Tuning an antibody against a ChrR-like cupin protein

The starting design is an antibody Fv whose heavy and light chains sit together on a patch of loops and strands in the target, a ChrR-like cupin domain-containing protein. Every structure and every mutation's effect here is computed, not measured.

The target: MKEGWFVGDFEPTAYRTPAAEVCFKHHAKGEAWATHYHAMATEINLVVRGTMRANGQEFREGDIFVVDPGEVIAPEFLSDCELVVVKVPSLPGDKYPA

The starting design: VH: QVQLQESGAEVMKPGASVKISCKATGYTFTSFAIEWMKQRPGGGLEYIGEIFPNDGTTYYNEKFKGKATFTADTSSNTAYMQLSSLTSEDSAVYYCARLGKGHHYWGQGTTLTVSS VL: DIELTQSPATLSVTPGDSVSLSCRASQSIYRSLHWYQQKSHEPPRLLIKYVSQSASGIPSRFSGSGSGTDFTLSINSVETEDFGMYFCGQNYDVPTTFGGGTKLEIK

Here is the predicted structure of the unmutated complex.
């Protein structure tokens, strides 16, 4: 599975579909990702473990937040974090610097 | 290669303030937090908090709120920690660190001695 | 705050001995437990990340195990360069916390 992505319109995958892509991601404490956006996909994030911040808002274990198409996001990880990320639809490469 | 270079040792009187610097080289400064730790002689490590240089946001351990203040200057790739209202309890070695991407990089440490 | 309790405080051993160092968390921290080595007048050095993963350049005689609340650092056949302080640290939640350390010294 590429970079934790296990459902989506790509190979290798556990289940191929254009409808959605799903990954399990691990982020180490202290990482900050460059500002970016998705042009077409809606990104849905479940914080499985840890504490993070995005766009001035904190999210903790059990929290879900949605990033709309075109919405700019720059996540910061205050602890080791594990996330489930769902993008609808599956559009590999739909991630752009802002 | 990643390097964190801290400012030199300080000897201060009670009630003063001190500012310790941590200059980062060898990586994109805005991609990682700079964390600060305290280690008293013979003691363990205490996490003071961190700053994310990309937007200047901070997190402070409750124990150090009002004692420590973090800033970062992205033009010089340098993070700063100011310690205010110094007491003998502030005598320690202070480290900056950068975690993430499977690596934990630490500065060489700054020894602070607060004596009357 | 998550408390990490290390034991023993001191281990006195002869080079060639094998040892185990304990770290116990006050609540589950899953696998967000890291081990550090600190020699005199030096900053800490990461040995083991996420319980059991060796950091870059760490000799294979160092290994980690455990989960949840109970964690162990093992050193097979201690070498003279291994003497110093060992800390566990957790990055599961803020504030980050560290154990009090175990001193590994020559018998």
């Amino acid at each position: 599975m590429k970079e934790g992505w296990f459902v989506g319109d790509f190979e290798p995958t556990a289940y191929r579909t254009p409808a959605a892509e799903v990954c399990f991601k691990h982020h180490a404490k202290g990482e900050a990702w460059a500002t970016h956006y998705h042009a077409m996909a809606t990104e849905i994030n479940l914080v499985v473990r840890g504490t993070m911040r995005a766009n001035g808002q904190e999210f903790r274990e059990g929290d879900i937040f949605v990033v709309d198409p075109g919405e700019v996001i720059a996540p910061e990880f205050l602890s080791d974090c594990e996330l489930v990320v769902v993008k609808v639809p599956s559009l590999p490469g739909d991630k752009y610097p802002a | 290669q990643v390097q964190l270079q801290e400012s030199g040792a300080e000897v201060m009187k009670p009630g003063a303030s001190v500012k310790i610097s941590c200059k980062a080289t060898g990586y994109t400064f805005t991609s990682f937090a700079i964390e600060w730790m305290k280690q008293r002689p013979g003691g363990g490590l205490e996490y003071i908090g961190e700053i994310f240089p990309n937007d200047g946001t901070t997190y402070y351990n409750e124990k150090f709120k009002g004692k420590a203040t973090f800033t970062a200057d992205t033009s010089s790739n340098t993070a700063y920690m100011q310690l205010s209202s110094l007491t003998s309890e502030d005598s320690a070695v202070y480290y900056c660190a950068r975690l993430g991407k499977g690596h934990h990089y630490w500065g060489q440490g700054t020894t602070l001695t607060v004596s009357s | 705050d998550i408390e990490l309790t290390q034991s023993p405080a001191t281990l006195s051993v002869t080079p060639g001995d094998s040892v185990s160092l304990s770290c116990r968390a006050s609540q589950s921290i899953y696998r967000s437990l890291h081990w550090y080595q600190q020699k005199s007048h030096e900053p800490p050095r990461l040995l083991i990340k996420y319980v059991s993963q060796s950091a870059s350049g760490i000799p294979s005689r160092f290994s980690g195990s455990g989960s949840g609340t109970d964690f162990t650092l093992s050193i097979n056949s201690v070498e003279t360069e291994d003497f110093g302080m060992y800390f566990c640290g957790q990055n599961y939640d803020v504030p980050t916390t560290f154990g009090g350390g175990t001193k590994l010294e020559i018998k």

Numbering runs sequentially along each chain and follows no antibody scheme. The heavy chain lies along a target loop, making backbone hydrogen bonds to Gly30 and Ala32, while heavy Glu35 and Glu50 form salt bridges with the loop's Lys29. Heavy CDR-H2 also reaches target Glu76 and Leu78. The light chain gathers around target Asp80, on a nearby strand, and lays tyrosines against target Arg49.

Does heavy A33G + heavy E50D + light Y50F leave the target bound more firmly than the starting design does? No, the predicted hold is weaker. Heavy Gly33 keeps the backbone hydrogen bond to target Gly30 but lacks the methyl group that rested there. The shorter heavy Asp50 still pairs with target Lys29, and light Phe50 shifts from target His26 to Ala28 while staying against Asp80. Looser packing may be the cost, though no single mutation can be blamed. The start remains the working design.

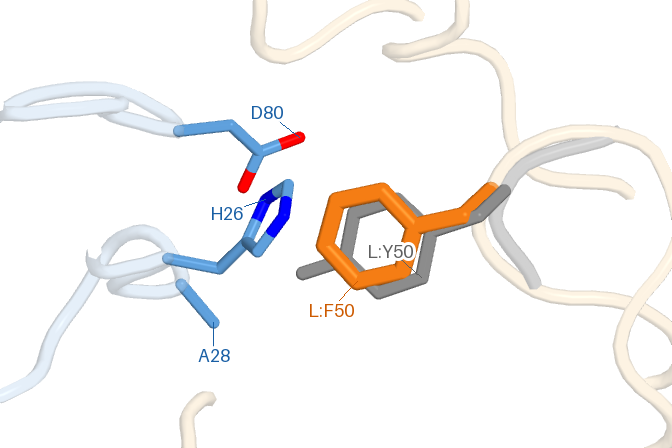
Light Y50F beside target His26, Ala28 and Asp80, with the old side chain gray, the new one orange and the target's residues blue. Only one of the repeated predictions is pictured each time, with dashes for its possible hydrogen bonds; the discussion ignores those that don't recur across predictions.

True or false: the light Y50H variant and the working design bind about equally? False, the variant is predicted to bind far worse and is dropped. Light Tyr50 lies against target His26 and Asp80, and a smaller, more polar ring may cover them poorly. The variant cannot be placed reliably on the target, so that remains a guess.

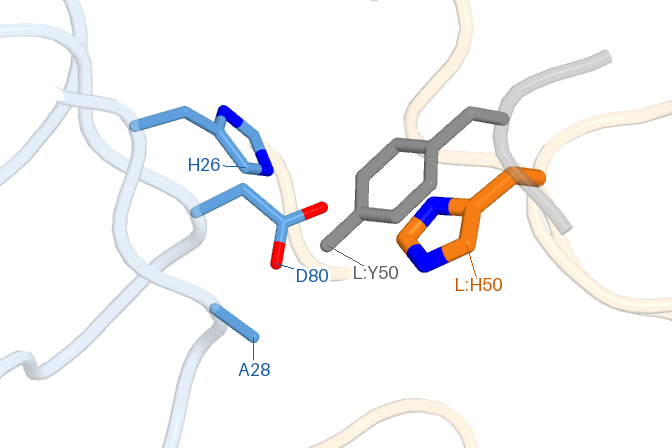
Light Y50H with target His26, Ala28 and Asp80.

Does heavy T57N + light Y92G hurt or help binding? It helps in the prediction, and this becomes the working design. Heavy Asn57 hydrogen-bonds to target Glu76 just as threonine did. In CDR-L3, light Gly92 gives up the tyrosine's packing against target Arg49 and the hydrogen bonds to Glu61 and Ser79. Lost contacts do not explain a gain, although glycine's flexibility might let the loop settle more comfortably. Either mutation could be responsible.

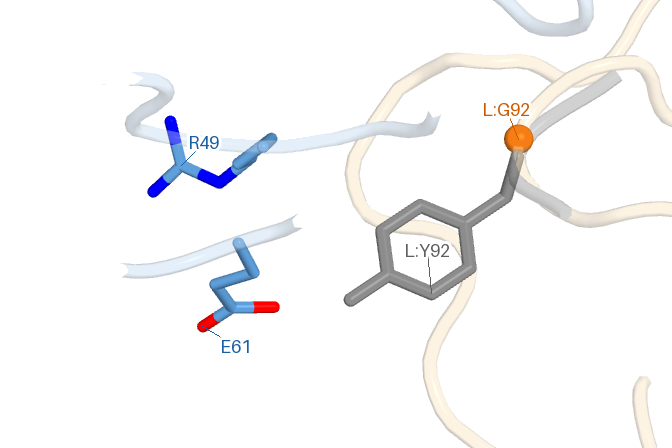
Light Y92G with target Arg49 and Glu61.

Would heavy E50L count as an affinity-maturing mutation? No, it sharply erodes predicted affinity, so glutamate stays. Leucine cannot form the salt bridge to target Lys29 and only grazes it. Light Thr96 picks up a hydrogen bond to that lysine, but a neutral partner is probably a poor substitute for an opposite charge.

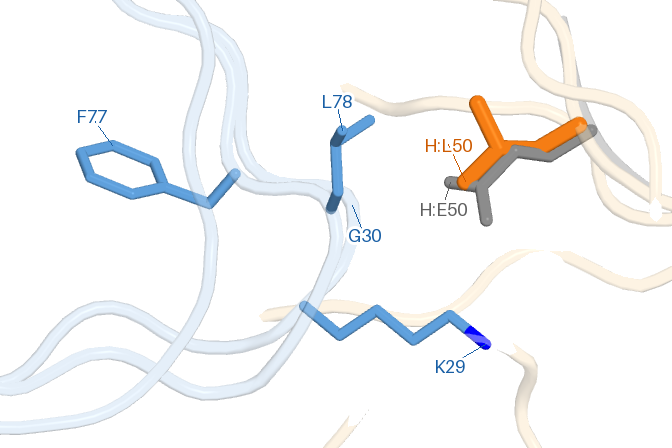
Heavy E50L with target Lys29, Gly30, Phe77 and Leu78.

Is the target held more firmly with heavy Y59F? No, the modelled hold is about as firm, and the mutation is not kept. Either ring only brushes target Arg53 and Leu78, which suggests that the tyrosine's hydroxyl adds little at this edge of CDR-H2.

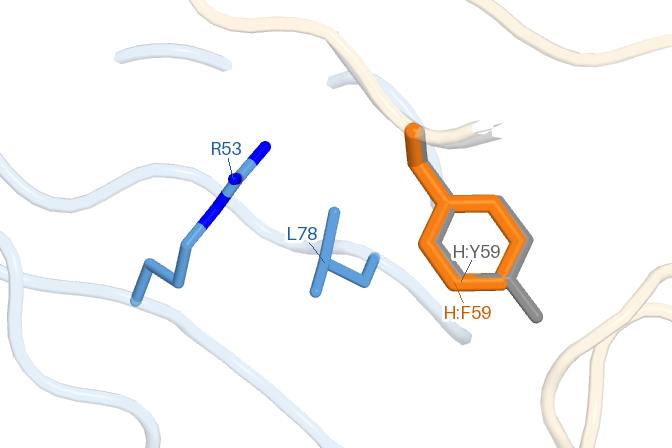
Heavy Y59F with target Arg53 and Leu78.

Is it true that heavy K101E leaves binding about where it was? No, the variant is predicted to bind better, and it becomes the working design. Just before the swap, this CDR-H3 lysine lies along target His26, His27 and Ala28 and hydrogen-bonds to the His26 backbone. Glutamate loses those contacts and sits near the like charge of target Glu31, while heavy Phe52 regains a contact with target Ala32. An acid might suit the neighboring histidines, but the contacts do not account for the gain.

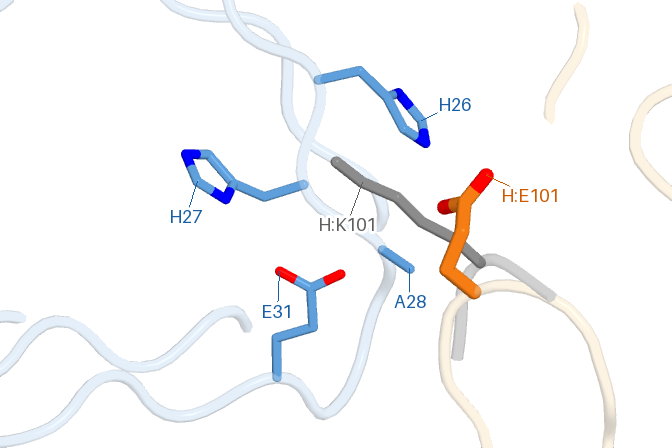
Heavy K101E with target His26, His27, Ala28 and Glu31.

Does binding gain or suffer with heavy S31E + light A55L + light T96I? Predicted binding suffers, and the set is discarded. Heavy Glu31 keeps the backbone hydrogen bond to target Ala32, and light position 55 has no lasting contact before or after. Light Ile96 presses against target Lys29, which threonine hardly reached. Nothing here clearly explains the decline or assigns it to one mutation.

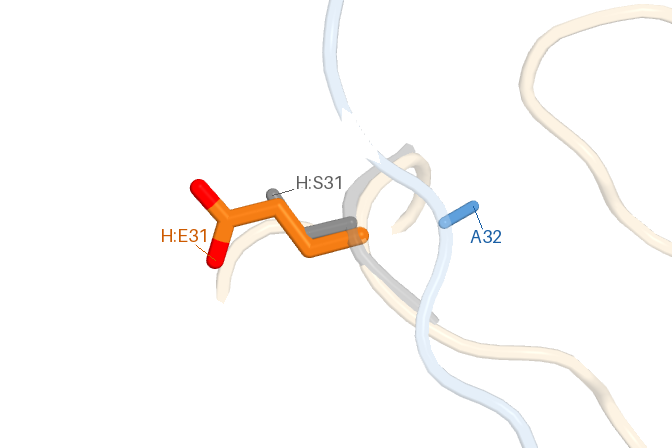
Heavy S31E with target Ala32.

Would heavy Y59T + light T96I mature affinity? No, computed affinity stays flat, and the working design is unchanged. Light Ile96 again meets target Lys29, but the small heavy Thr59 loses the contact that tyrosine now makes with target Leu78. Nearby, heavy Asn57 comes to rest on target Arg53, while CDR-H2 loses hydrogen bonds to Arg53 and Glu76. Gains and losses may simply cancel.

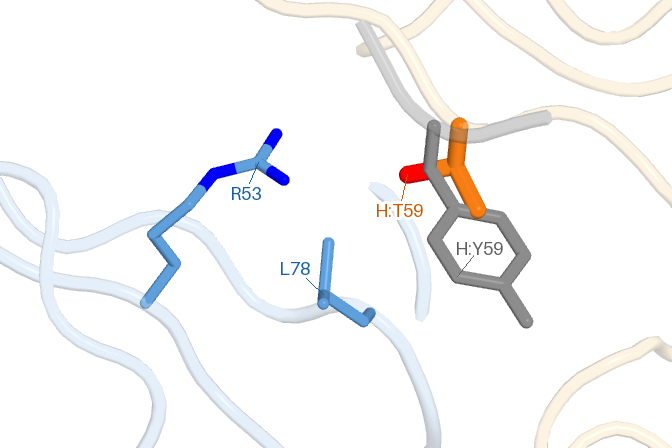
Heavy Y59T with target Arg53 and Leu78.

Does light N91H + P95Q + T96I give a firmer grip than the working design has? Yes, the predicted grip is firmer, and all three mutations carry forward. Light His91 keeps asparagine's contact with target Lys29 and its backbone hydrogen bond to Asp80. Light Ile96 adds packing against the lysine, while position 95 stays out of steady contact. Elsewhere, heavy Glu101 gains a hydrogen bond to the backbone of target Ala28, and heavy Asn54 recovers one to target Glu76. A reshaped CDR-L3 may seat both chains better. Since earlier designs containing T96I did not improve, the credit goes to the combination.

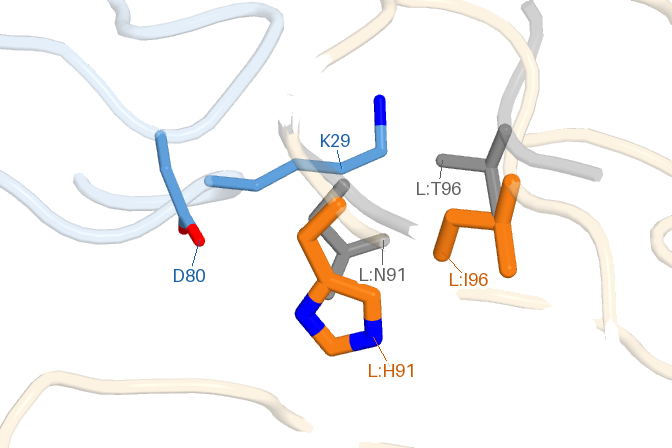
Light N91H + T96I with target Lys29 and Asp80.

True or false: the light D93H variant binds about as well as the working design? True, the two are predicted to be about equal, and aspartate stays. Both side chains merely skim target Lys29, Leu78 and Ser79, which probably explains why removing the charge matters so little.

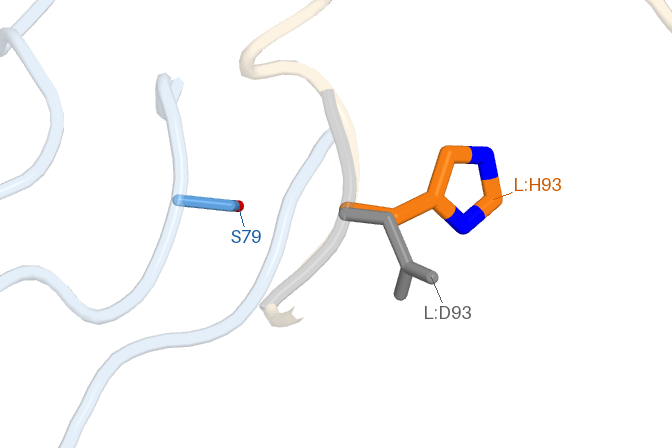
Light D93H with target Ser79.

Is heavy N57Y + light H91K a help or a hindrance? It is a large hindrance to predicted binding, and neither mutation is kept. Heavy Tyr57 loses asparagine's contacts with target Arg53 and Glu76, and light Lys91 loses histidine's with target Lys29 and Asp80. Neither finds a stable new partner. The new lysine may be repelled by the target's own, or the tyrosine may be too bulky, and this design cannot separate the two.

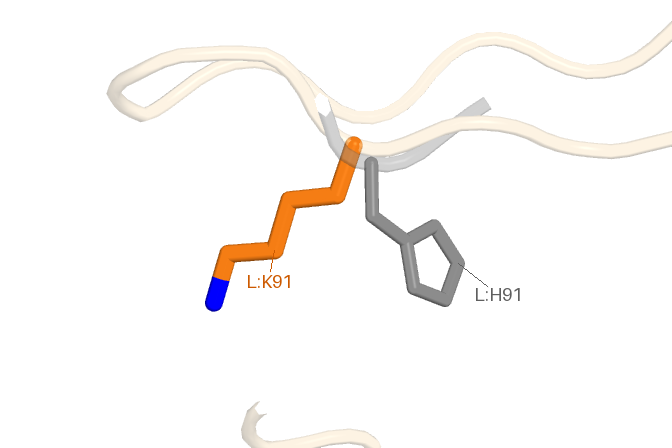
Light H91K, with the old binder laid onto the new pose and no target residue near enough to draw.

Would heavy F52G + light S32R + light Y50N qualify as affinity maturation? No, expected affinity falls steeply, and the working design stands. Heavy Phe52 had spanned target Gly30, Ala32, Glu76 and Leu78, light Ser32 had hydrogen-bonded to target Asp80, and light Tyr50 by now made only glancing contact. The variant has no trustworthy pose from which to read new contacts. Removing a broad aromatic surface and crowding arginine into a serine's place are both plausible causes.

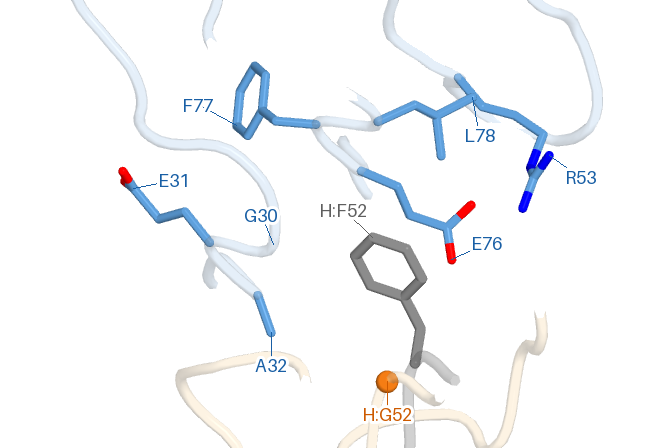
Heavy F52G with target residues including Gly30, Ala32, Glu76 and Leu78.

Is the target bound more tightly after heavy E50I + D55Q + E101D? No, it is modelled as less tightly bound, so the set is left behind. Heavy Gln55 replaces a like-charge encounter with target Glu76 by hydrogen bonds to that residue and the Ala74 backbone. However, the shorter heavy Asp101 loses the packing and hydrogen bonds that glutamate now makes along target His26 to Ala28. Heavy Ile50 also gives up the salt bridge to target Lys29. Heavy Glu35 and Tyr47 step in as partners for the lysine, which may soften the loss.

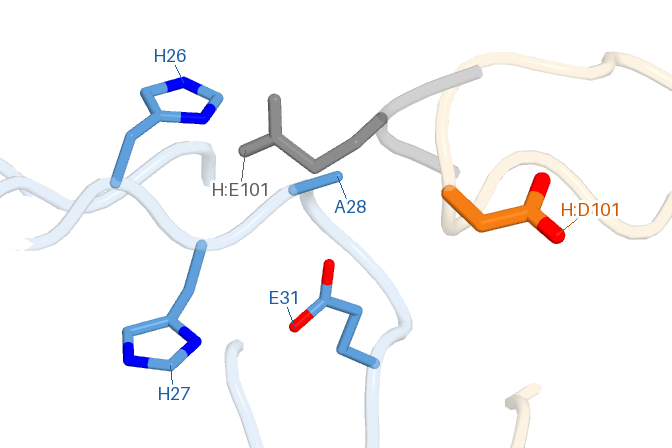
Heavy E101D with target His26, His27, Ala28 and Glu31.

Is it fair to say that heavy D55K + light S32H + light D93Q binds much like the working design? Yes, predicted binding is about equal, and the mutations are not adopted. Heavy Lys55 removes the like charge near target Glu76 but forms no salt bridge. Light His32 still rests against target Asp80 and trades serine's hydrogen bond there for one to Glu82, while light Gln93 remains on the fringe. It looks like an even exchange.

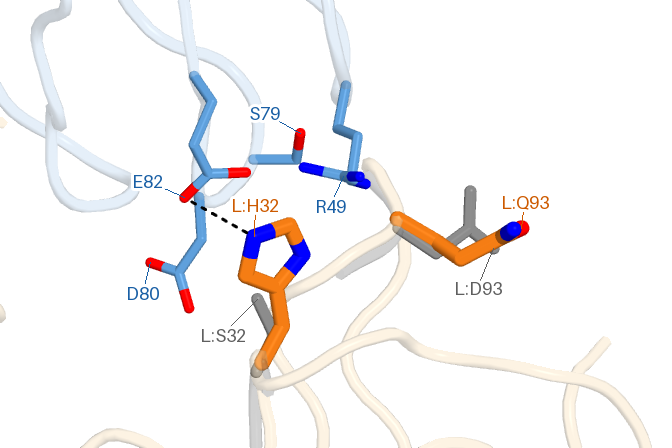
Light S32H + D93Q with target Arg49, Ser79, Asp80 and Glu82.

Does heavy F32S + light D93S help or hurt? It hurts predicted binding badly and is set aside. Serine cannot replace the heavy Phe32 ring against target Glu31. CDR-H3 also shifts, gaining a backbone hydrogen bond to target Lys29 but losing packing there and a hydrogen bond to Ala28. Light position 93 stays marginal and has tolerated other residues, so the missing ring is the likelier cause, though it is not tested alone.

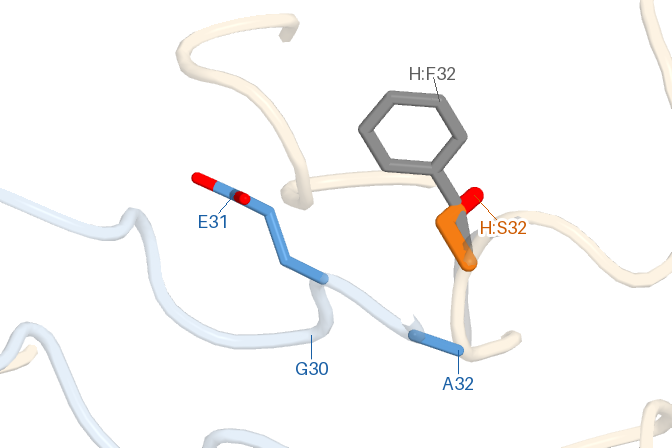
Heavy F32S with target Gly30, Glu31 and Ala32.

The best design overall carries heavy T57N + K101E and light N91H + Y92G + P95Q + T96I. It is predicted to bind far better than the start, with a confidently modelled interface.

Its sequence: VH: QVQLQESGAEVMKPGASVKISCKATGYTFTSFAIEWMKQRPGGGLEYIGEIFPNDGNTYYNEKFKGKATFTADTSSNTAYMQLSSLTSEDSAVYYCARLGEGHHYWGQGTTLTVSS VL: DIELTQSPATLSVTPGDSVSLSCRASQSIYRSLHWYQQKSHEPPRLLIKYVSQSASGIPSRFSGSGSGTDFTLSINSVETEDFGMYFCGQHGDVQITFGGGTKLEIK

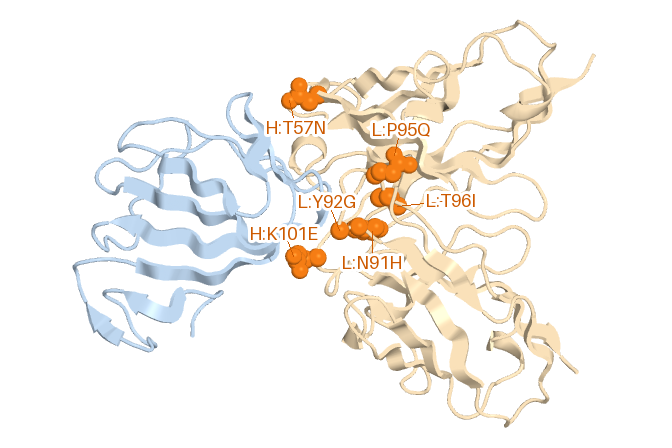
The whole final complex, with the target pale blue, the binder pale orange and side chains that differ from the start as orange spheres.

The predictions favor a binder that surrounds target Lys29, with an acid at heavy 50 for its charge and with heavy Leu99, light His91 and light Ile96 packed around it. They favor aromatic rings at heavy 32 and 52 against the same loop, and a glutamate at heavy 101, long enough to reach the backbone of target His27 and Ala28. Small polar side chains at heavy 54 and 57 suit target Glu76, as hydrogen-bonding residues at light 32 and 34 suit target Asp80. Light 92 can do without a side chain, and heavy 59 and light 93 appear to leave room for variation.

The predictions argue most directly against a hydrophobic residue at heavy 50 and histidine in place of light Tyr50. Less certainly, because these mutations came in groups, they also discourage stripping the rings from heavy 32 or 52, shortening heavy 101, adding bulk at heavy 57 and placing lysine at light 91.